Biochemist: What surface does the binder cover on this target, a 2'-5' RNA ligase from Xanthomonadaceae?

Structural biologist: A patch of strands and surrounding loops, rich in arginine, histidine and aromatic side chains. All structures and binding effects here are computed, and none is measured.

Biochemist: The target sequence is MKLGRVQIEEEQVWWPGYGNRLLFILRPSREVCDAIAGSMRRARLGSLLVPGWPPECWHQSVSDRYADKPWIRERLIAAGDQVRASGFDLELDQARARAHAEIRARGRWVGLERLIDTIGVATLAQGLPRGGNHSPHITLDYGYEGPDISSHPLLTVPWRIEAFELVAGGGRPYRYNTLARWQLDPAPARVVQTDLFS

The starting binder, our initial working design, is EIDEKDLERFKKKLEKFKEYSDDDGDSIDEFEDFLANYAQKNPEFAEVIEEFLEDFDEFDDLEEMIEFMIRFLFN

Backbone model:
Amino acid sequence: MKLGRVQIEEEQVWWPGYGNRLLFILRPSREVCDAIAGSMRRARLGSLLVPGWPPECWHQSVSDRYADKPWIRERLIAAGDQVRASGFDLELDQARARAHAEIRARGRWVGLERLIDTIGVATLAQGLPRGGNHSPHITLDYGYEGPDISSHPLLTVPWRIEAFELVAGGGRPYRYNTLARWQLDPAPARVVQTDLFS
Amino acid sequence: EIDEKDLERFKKKLEKFKEYSDDDGDSIDEFEDFLANYAQKNPEFAEVIEEFLEDFDEFDDLEEMIEFMIRFLFN
Repeated sequence: MKLGRVQIEEEQVWWPGYGNRLLFILRPSREVCDAIAGSMRRARLGSLLVPGWPPECWHQSVSDRYADKPWIRERLIAAGDQVRASGFDLELDQARARAHAEIRARGRWVGLERLIDTIGVATLAQGLPRGGNHSPHITLDYGYEGPDISSHPLLTVPWRIEAFELVAGGGRPYRYNTLARWQLDPAPARVVQTDLFS
Repeated sequence: EIDEKDLERFKKKLEKFKEYSDDDGDSIDEFEDFLANYAQKNPEFAEVIEEFLEDFDEFDDLEEMIEFMIRFLFN
């Protein structure tokens, strides 16, 4: 035990319960949002699309949430500038609604995991703590109060990830306002020869 | 300042999150997002939510945090 010495505590870097939240996200294009809405409606789950959480709010988180302070903004922008990662695809193919309503990608998505890890390493390099993992999903309604809907299959919505953003979440109405945006490297060409790894 | 009907509605949401607290690896992040959205839509809850989020790191899992919130709000 160190004799009364406390590790130097960082200032409150995580979102403190008020003010804007800073985070990295993947923002679906208008076309992807329209495809999500169409797929949900075809499954007769259109009631999960609510005015209080419109497509402008739809996103995949790729970091935890930081307090909105000027020095944290600067370090998060610098972290984003250092990220080098390839684009990838997600396939949203499942609805779930319990405490909240969401559309999900089933299975493991290595591209998403790599991007989250690369962002985490970059934030550590800028002197900010990194967060945890984030499963592939978009929340459609945080206020869901209906019957539970377990893993409901959907017509697949392909979502190509070509960029990520740093945003400030907040305001009335609640929005994720872009502070910075970075392009990802083009995804590697898809190999269609299964005998390479079997 | 918080109407009893609104407080009971909030409790019902908390109990729902508690029921599904460990279904995947990011339930805590979803709960934090819920609280942020709720505080913006319901300003009368902002101070209470802020108080709980200041202690967010003290809890090992979402169920423990929610049990603490409910006990605090309804005792």

What does E32I/A46H do?

Structural biologist: Predicted affinity decreases sharply. Binder Glu32, in helix 2, rests against target Trp15, while Ala46 in helix 3 has no lasting contact. The mutant has no reliable placement on the target, and those modest starting contacts don't explain why.

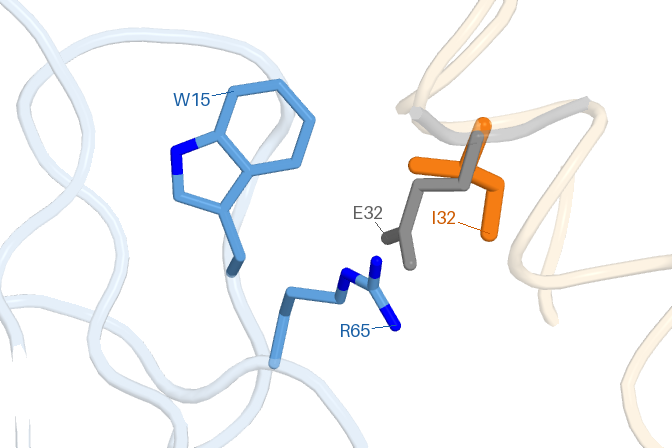
E32I near target Trp15 and Arg65, with the old side chain gray, the new one orange and target residues blue. These views use one predicted model apiece and draw its polar contacts as dashes; a bond that most other predictions lack is treated as absent in the text.

Biochemist: How about K13L/D26G/F34Y?

Structural biologist: There is a large decrease in predicted affinity, with no convincing pose. Binder Lys13, in helix 1, hydrogen-bonds to the backbone of target Ala99, Tyr142 and Tyr144, and binder Asp26, in helix 2, bonds to target Ser135. Leucine and glycine lack the side-chain groups for either job. Binder Phe34 only grazes target Tyr142.

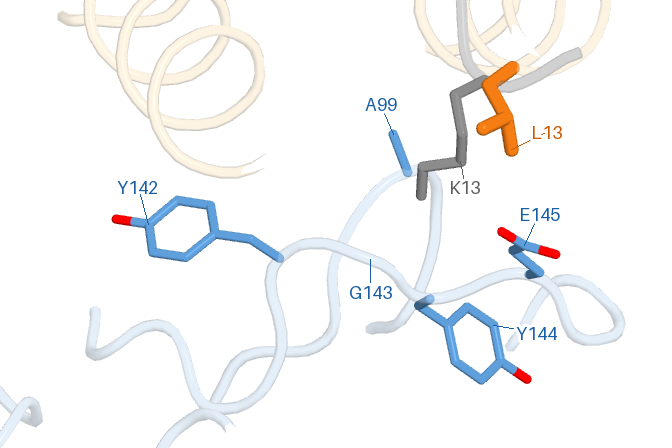
K13L beside target Ala99, Tyr142 and Tyr144.

Biochemist: And K16Y/A36I?

Structural biologist: Predicted affinity decreases. Binder Lys16 lies against target Arg98 and Ala99 and forms a salt bridge with Asp148; uncharged tyrosine hardly reaches that area. At binder position 36, isoleucine keeps alanine's contact with target Trp15 but loses Arg21. The missing charge pair may matter, though the mutations aren't separated.

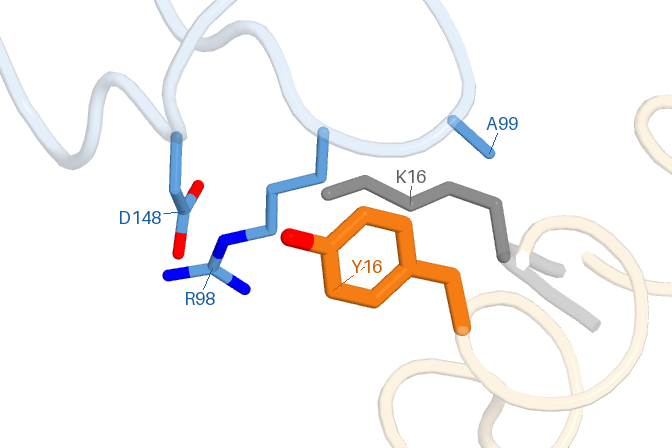
K16Y with target Arg98, Ala99 and Asp148.

Biochemist: What happens with F17L/E32K/L53F?

Structural biologist: This mutant decreases predicted affinity. Binder Leu17 still meets target Ala99, and binder Lys32 adds a hydrogen bond to the target's Trp15 backbone. Binder Phe53 leaves Trp15 and lies along target Pro16, Gly17 and Tyr18. Elsewhere, binder Lys13 and Asp26 lose bonds to the target backbone, which may offset the gains.

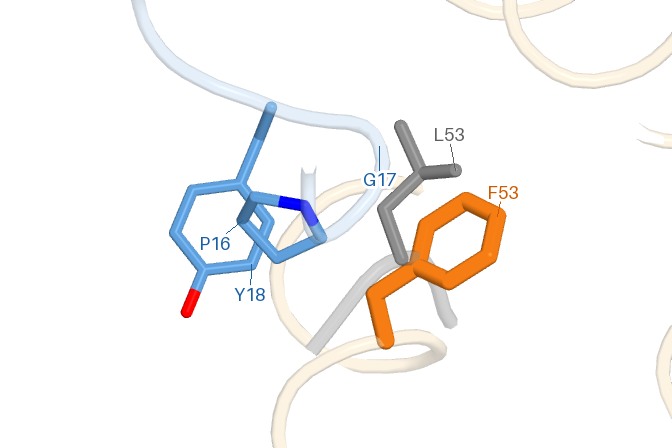
L53F by target Pro16, Gly17 and Tyr18, with the old binder laid onto the new pose.

Biochemist: What about D23S/D33E/E50S?

Structural biologist: Predicted affinity decreases steeply, and the binding mode becomes uncertain. The serines remove binder Asp23's salt bridge to target Arg98 and shorten Glu50, which rests on target Gly17 and Tyr18. Binder Asp33 pairs with target Arg21 and Arg65 and bonds to Tyr142. Glutamate keeps that charge but may be too long.

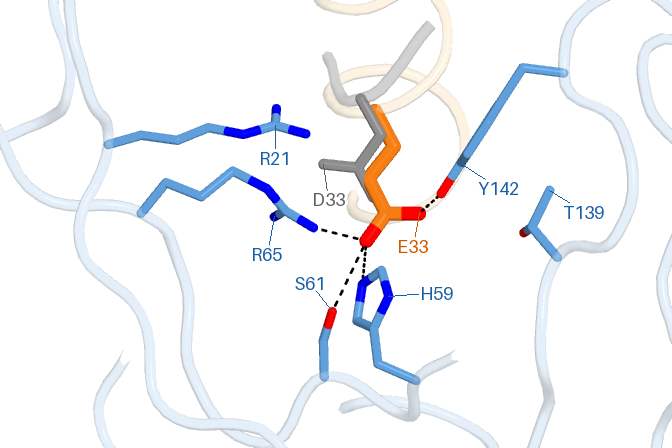
D33E among target Arg21, Arg65 and Tyr142.

Biochemist: How does R9I/F17L/F34W fare?

Structural biologist: Its predicted affinity decreases. Binder Ile9 gives up arginine's salt bridge to target Glu145, while Leu17 stays on target Ala99. Binder Trp34 reaches target His100 and bonds to the Tyr142 backbone, but binder Lys13 trades its backbone bonds for Glu145. The bulky ring may be crowding it out.

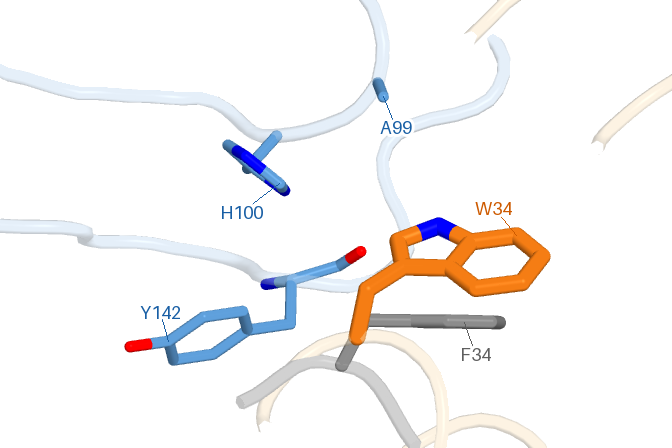
F34W near target Ala99, His100 and Tyr142.

Biochemist: And K16Y/D26S/Q40W?

Structural biologist: The decrease in predicted affinity is large, and no dependable pose emerges. Binder Lys16's charge goes again, along with the Asp26 carboxylate beside target His134 and Ser135. Tryptophan also adds bulk where binder Gln40 touches target Tyr174. Any of these could contribute.

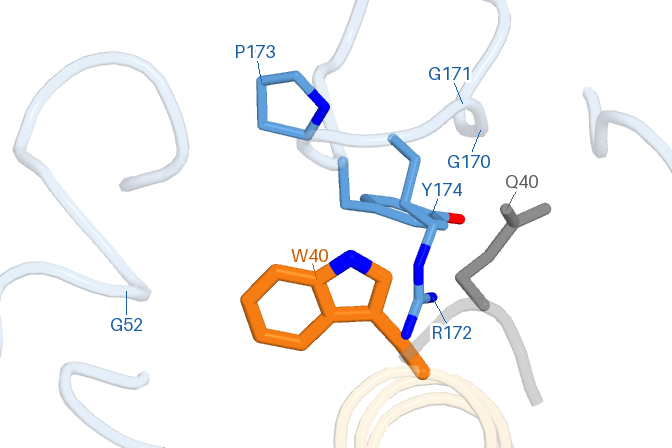
Q40W beside target Gly171, Arg172 and Tyr174.

Biochemist: What comes of D26L/D29T?

Structural biologist: Predicted affinity decreases greatly, leaving the mutant's position unresolved. These binder aspartates share a face of helix 2: Asp26 bonds to target Ser135, and Asp29 bonds to His134 and lies against Arg65. Removing both charges probably suits this polar, basic patch poorly, even though Asp29 sits near the target's acidic Asp64.

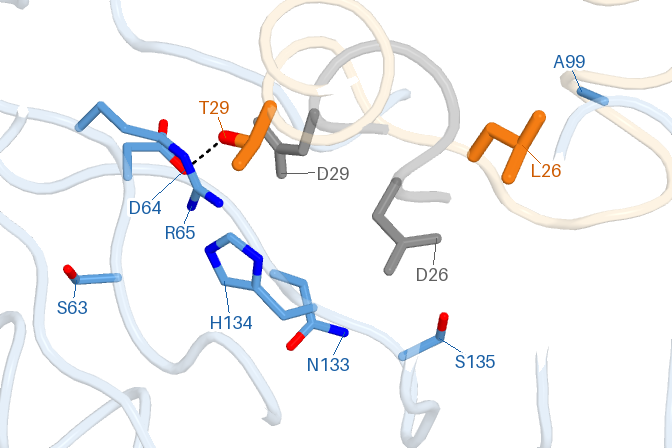
D26L/D29T near target Asp64, Arg65, His134 and Ser135.

Biochemist: What does D26S/F34K give?

Structural biologist: A sharp decrease in predicted affinity, without a trustworthy pose. Serine at binder position 26 can hydrogen-bond, but may be too short to reach target Ser135 as aspartate does. Lysine replaces binder Phe34, which scarcely meets the target and may instead support the binder's own core.

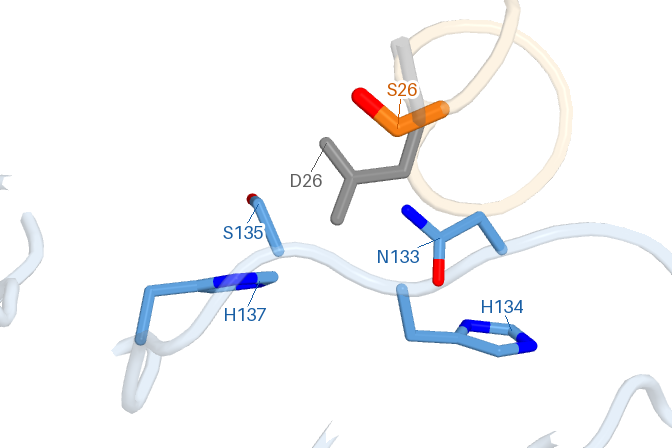
D26S by target His134 and Ser135, with the mutant laid onto the earlier design's pose.

Biochemist: How about D23E/E50R?

Structural biologist: Predicted affinity is essentially unchanged, so the starting binder remains the working design. In the binder's loop, Glu23 keeps the salt bridge to target Arg98 and adds Arg96. Binder Arg50 stays on target Tyr18 but leaves Gly17. Either both positions are tolerant or their effects cancel.

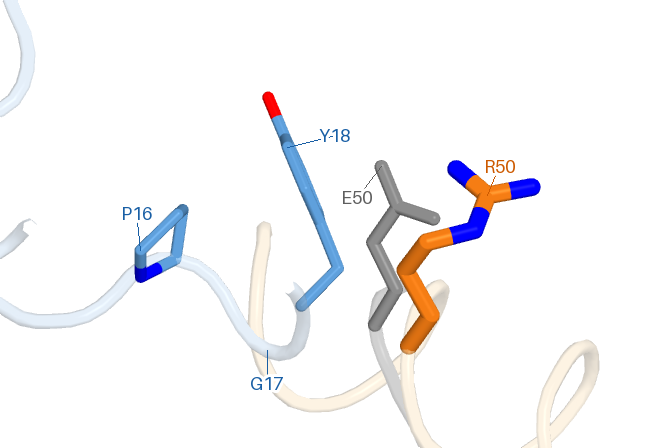
E50R alongside target Pro16, Gly17 and Tyr18.

Biochemist: What happens with K13Q/A46E/F56R?

Structural biologist: Predicted affinity increases, and this becomes the working design. Of lysine's backbone bonds, binder Gln13 keeps only the one to target Tyr144, but neighboring Lys16 now bonds to the backbone of target Arg98, Tyr144 and Gly146. In helix 3, Arg56 reaches the target's Trp15 backbone, where phenylalanine had no stable contact. Position 46 still makes none. The new bonds plausibly help, but no single mutation can be credited.

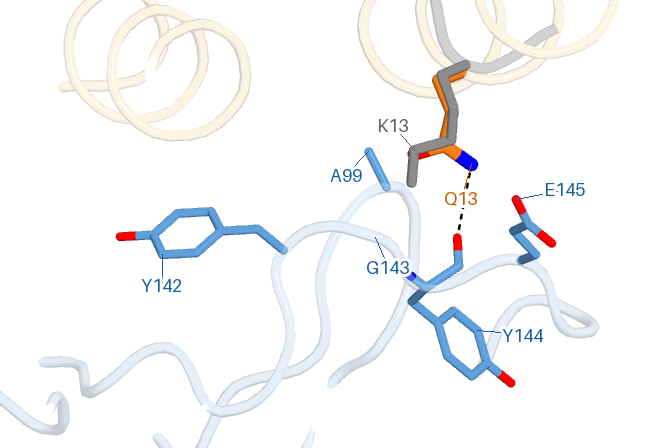
K13Q with target Ala99, Tyr142 and Tyr144.

Biochemist: From there, what about E30T/E32D/R56W?

Structural biologist: Predicted affinity decreases sharply, and the pose is unclear. Binder Glu30 lies against target His100 and bonds to His137, a reach threonine may lack. Tryptophan replaces the arginine that bonds to the target's Trp15 backbone. Binder Glu32 only brushes the target here, so its contacts say little about shortening it.

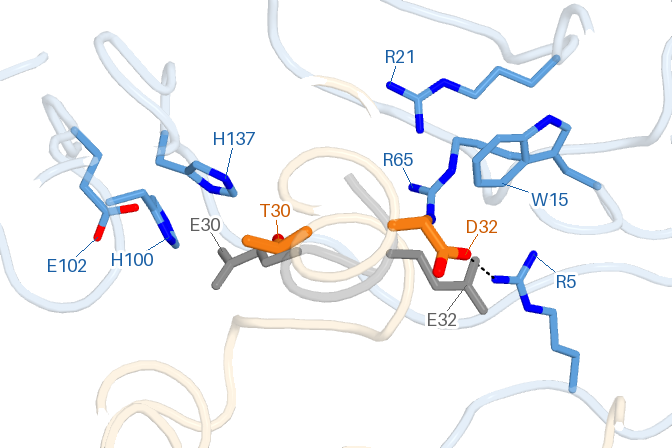
E30T/E32D near target Trp15, Arg21, His100 and His137.

Biochemist: And D29S/D33H/A36Q?

Structural biologist: This brings a large decrease in predicted affinity, with no settled placement. Helix 2 loses the acids that face target Arg65 and Arg21, and a longer, polar glutamine replaces binder Ala36 against target Trp15. Lost charge attraction and poor fit are both plausible causes.

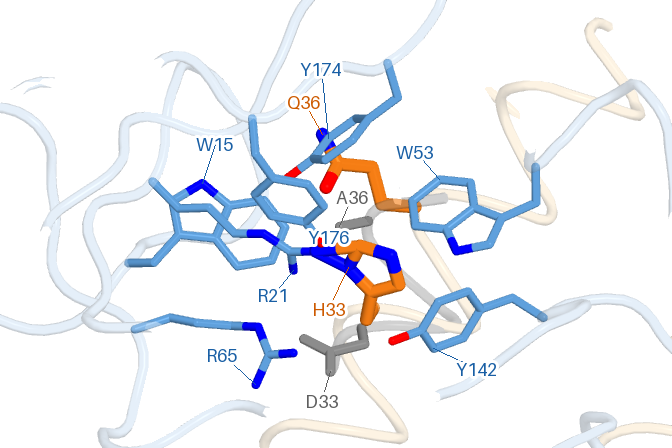
D33H/A36Q among target Trp15, Arg21, Arg65 and Tyr142.

Biochemist: How does F17W/E30D fare?

Structural biologist: Predicted affinity increases, and both mutations join the working design. Binder Trp17 extends phenylalanine's contact with target Ala99 to His100. Binder Asp30 still touches His100 and bonds to His137, and binder Phe34 settles against target Tyr142. A larger ring and a shorter acid may fit together better around His100.

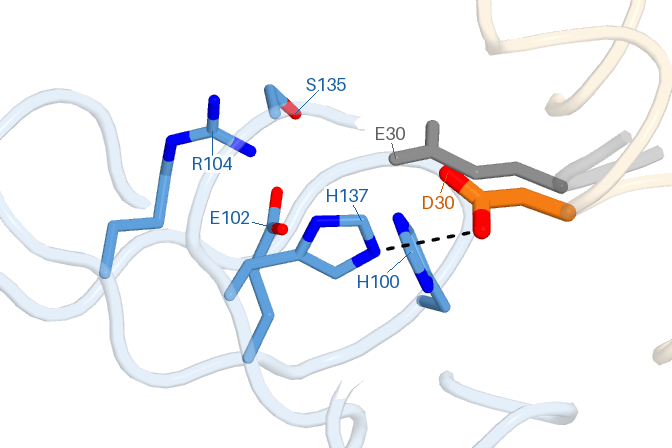
E30D beside target His100, Glu102 and His137.

Biochemist: What does K16R/D29E do?

Structural biologist: Predicted affinity decreases steeply although both charges are conserved, and no credible pose remains. Binder Lys16 bonds to the backbone of target Arg98 and Gly146 and pairs with Asp148; arginine's broad tip may not fit there. Glutamate lengthens binder Asp29 in the space between target Asp64, Arg65 and His134.

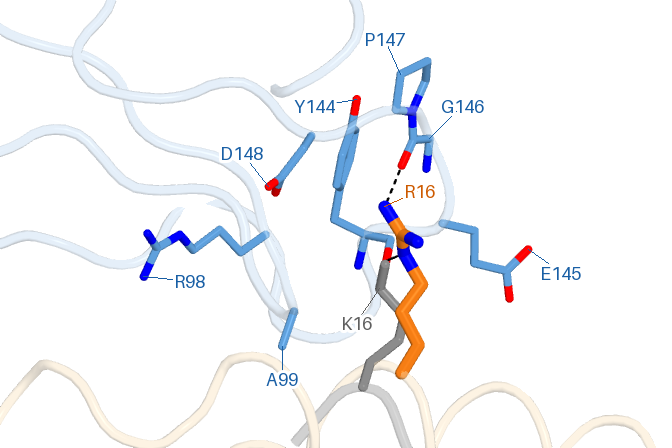
K16R with target Arg98, Gly146 and Asp148.

Biochemist: And R9K/D29E/D33N?

Structural biologist: The result is a large decrease in predicted affinity. Binder Lys9 scarcely reaches target Glu145, arginine's salt-bridge partner. Binder Asn33 hydrogen-bonds to target Arg21 and Tyr142 but loses aspartate's salt bridges. Binder Glu29 pairs with target Arg65 and bonds to Ser61 and His134, still close to Asp64, while binder Asp30 now sits near target Glu102. Repulsion may contribute, but the contacts don't fully explain so big a loss.

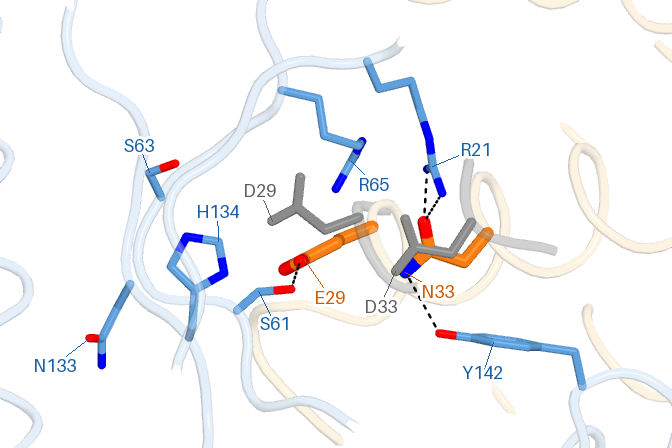
D29E/D33N near target Arg21, Ser61, Arg65 and Tyr142.

Biochemist: What about D33N/A36I?

Structural biologist: Predicted affinity increases, so both mutations are kept. Binder Asn33 again exchanges salt bridges for hydrogen bonding to target Arg21, while holding Tyr142. Binder Ile36 retains alanine's contacts with target Trp15 and Arg21 and adds Tyr174, a largely aromatic setting that suits a hydrophobic side chain. Binder Lys16 loses target Asp148 but regains the Tyr144 backbone. Each mutation also appears in a mutant that fares worse, so context seems to matter.

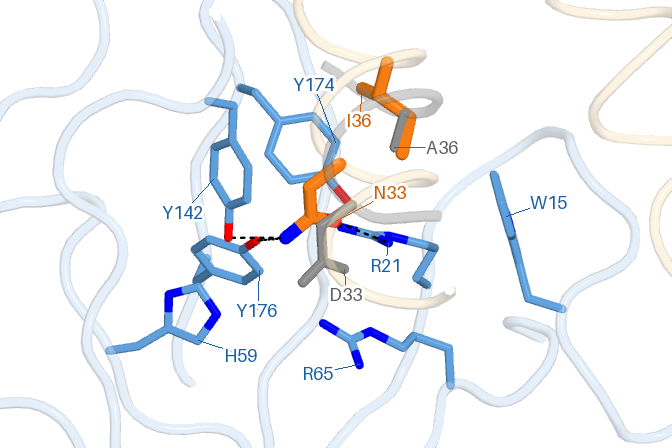
D33N/A36I among target Trp15, Arg21, Tyr142 and Tyr174.

Biochemist: Which design is best overall?

Structural biologist: This one, carrying K13Q/F17W/E30D/D33N/A36I/A46E/F56R. Its predicted affinity is far above the starting binder's, and its interface is modelled with confidence.

Its sequence is EIDEKDLERFKKQLEKWKEYSDDDGDSIDDFENFLINYAQKNPEFEEVIEEFLEDRDEFDDLEEMIEFMIRFLFN

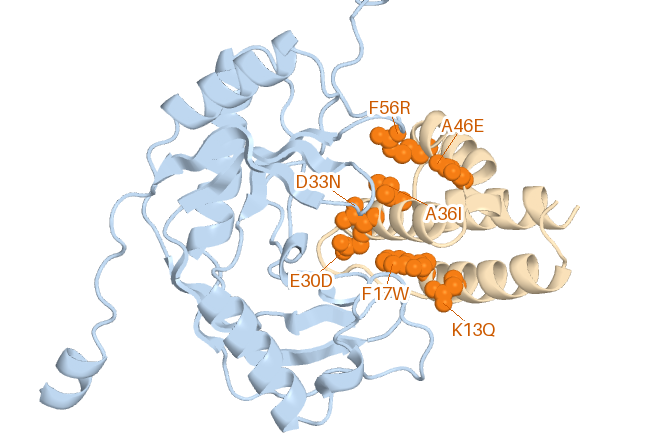
The final complex, with the target pale blue, the binder pale orange and side chains that differ from the start as orange spheres.

Biochemist: So what does this target want from a binder?

Structural biologist: The predictions favor short polar side chains along helix 2: Asp26 for target Ser135, Asp29 for Arg65, Asp30 for His137, and Asn33 for Arg21 and Tyr142. Beside them, they favor hydrophobic packing, with binder Phe34 on target Tyr142 and Ile36 against Trp15 and Tyr174.

On helix 1, they favor Arg9 for target Glu145, Lys16 for the backbone around Arg98 and Gly146, and a large aromatic at 17 over Ala99 and His100. The binder's loop adds Tyr20 near target His100 and Asp24 against Arg104. On helix 3, Arg56 bonds to the target's Trp15 backbone, and Glu46 now pairs with target Arg172.

They argue against replacing binder Asp26 or Asp29, since predicted affinity decreases sharply in every mutant that does. Mutants altering Arg9, Lys16 or Phe34, or putting glutamate or histidine at 33, also fare worse. These mutations all come in combinations, so the lessons are inferences, but keeping a charge appears insufficient here: length and hydrogen-bond geometry need to fit too.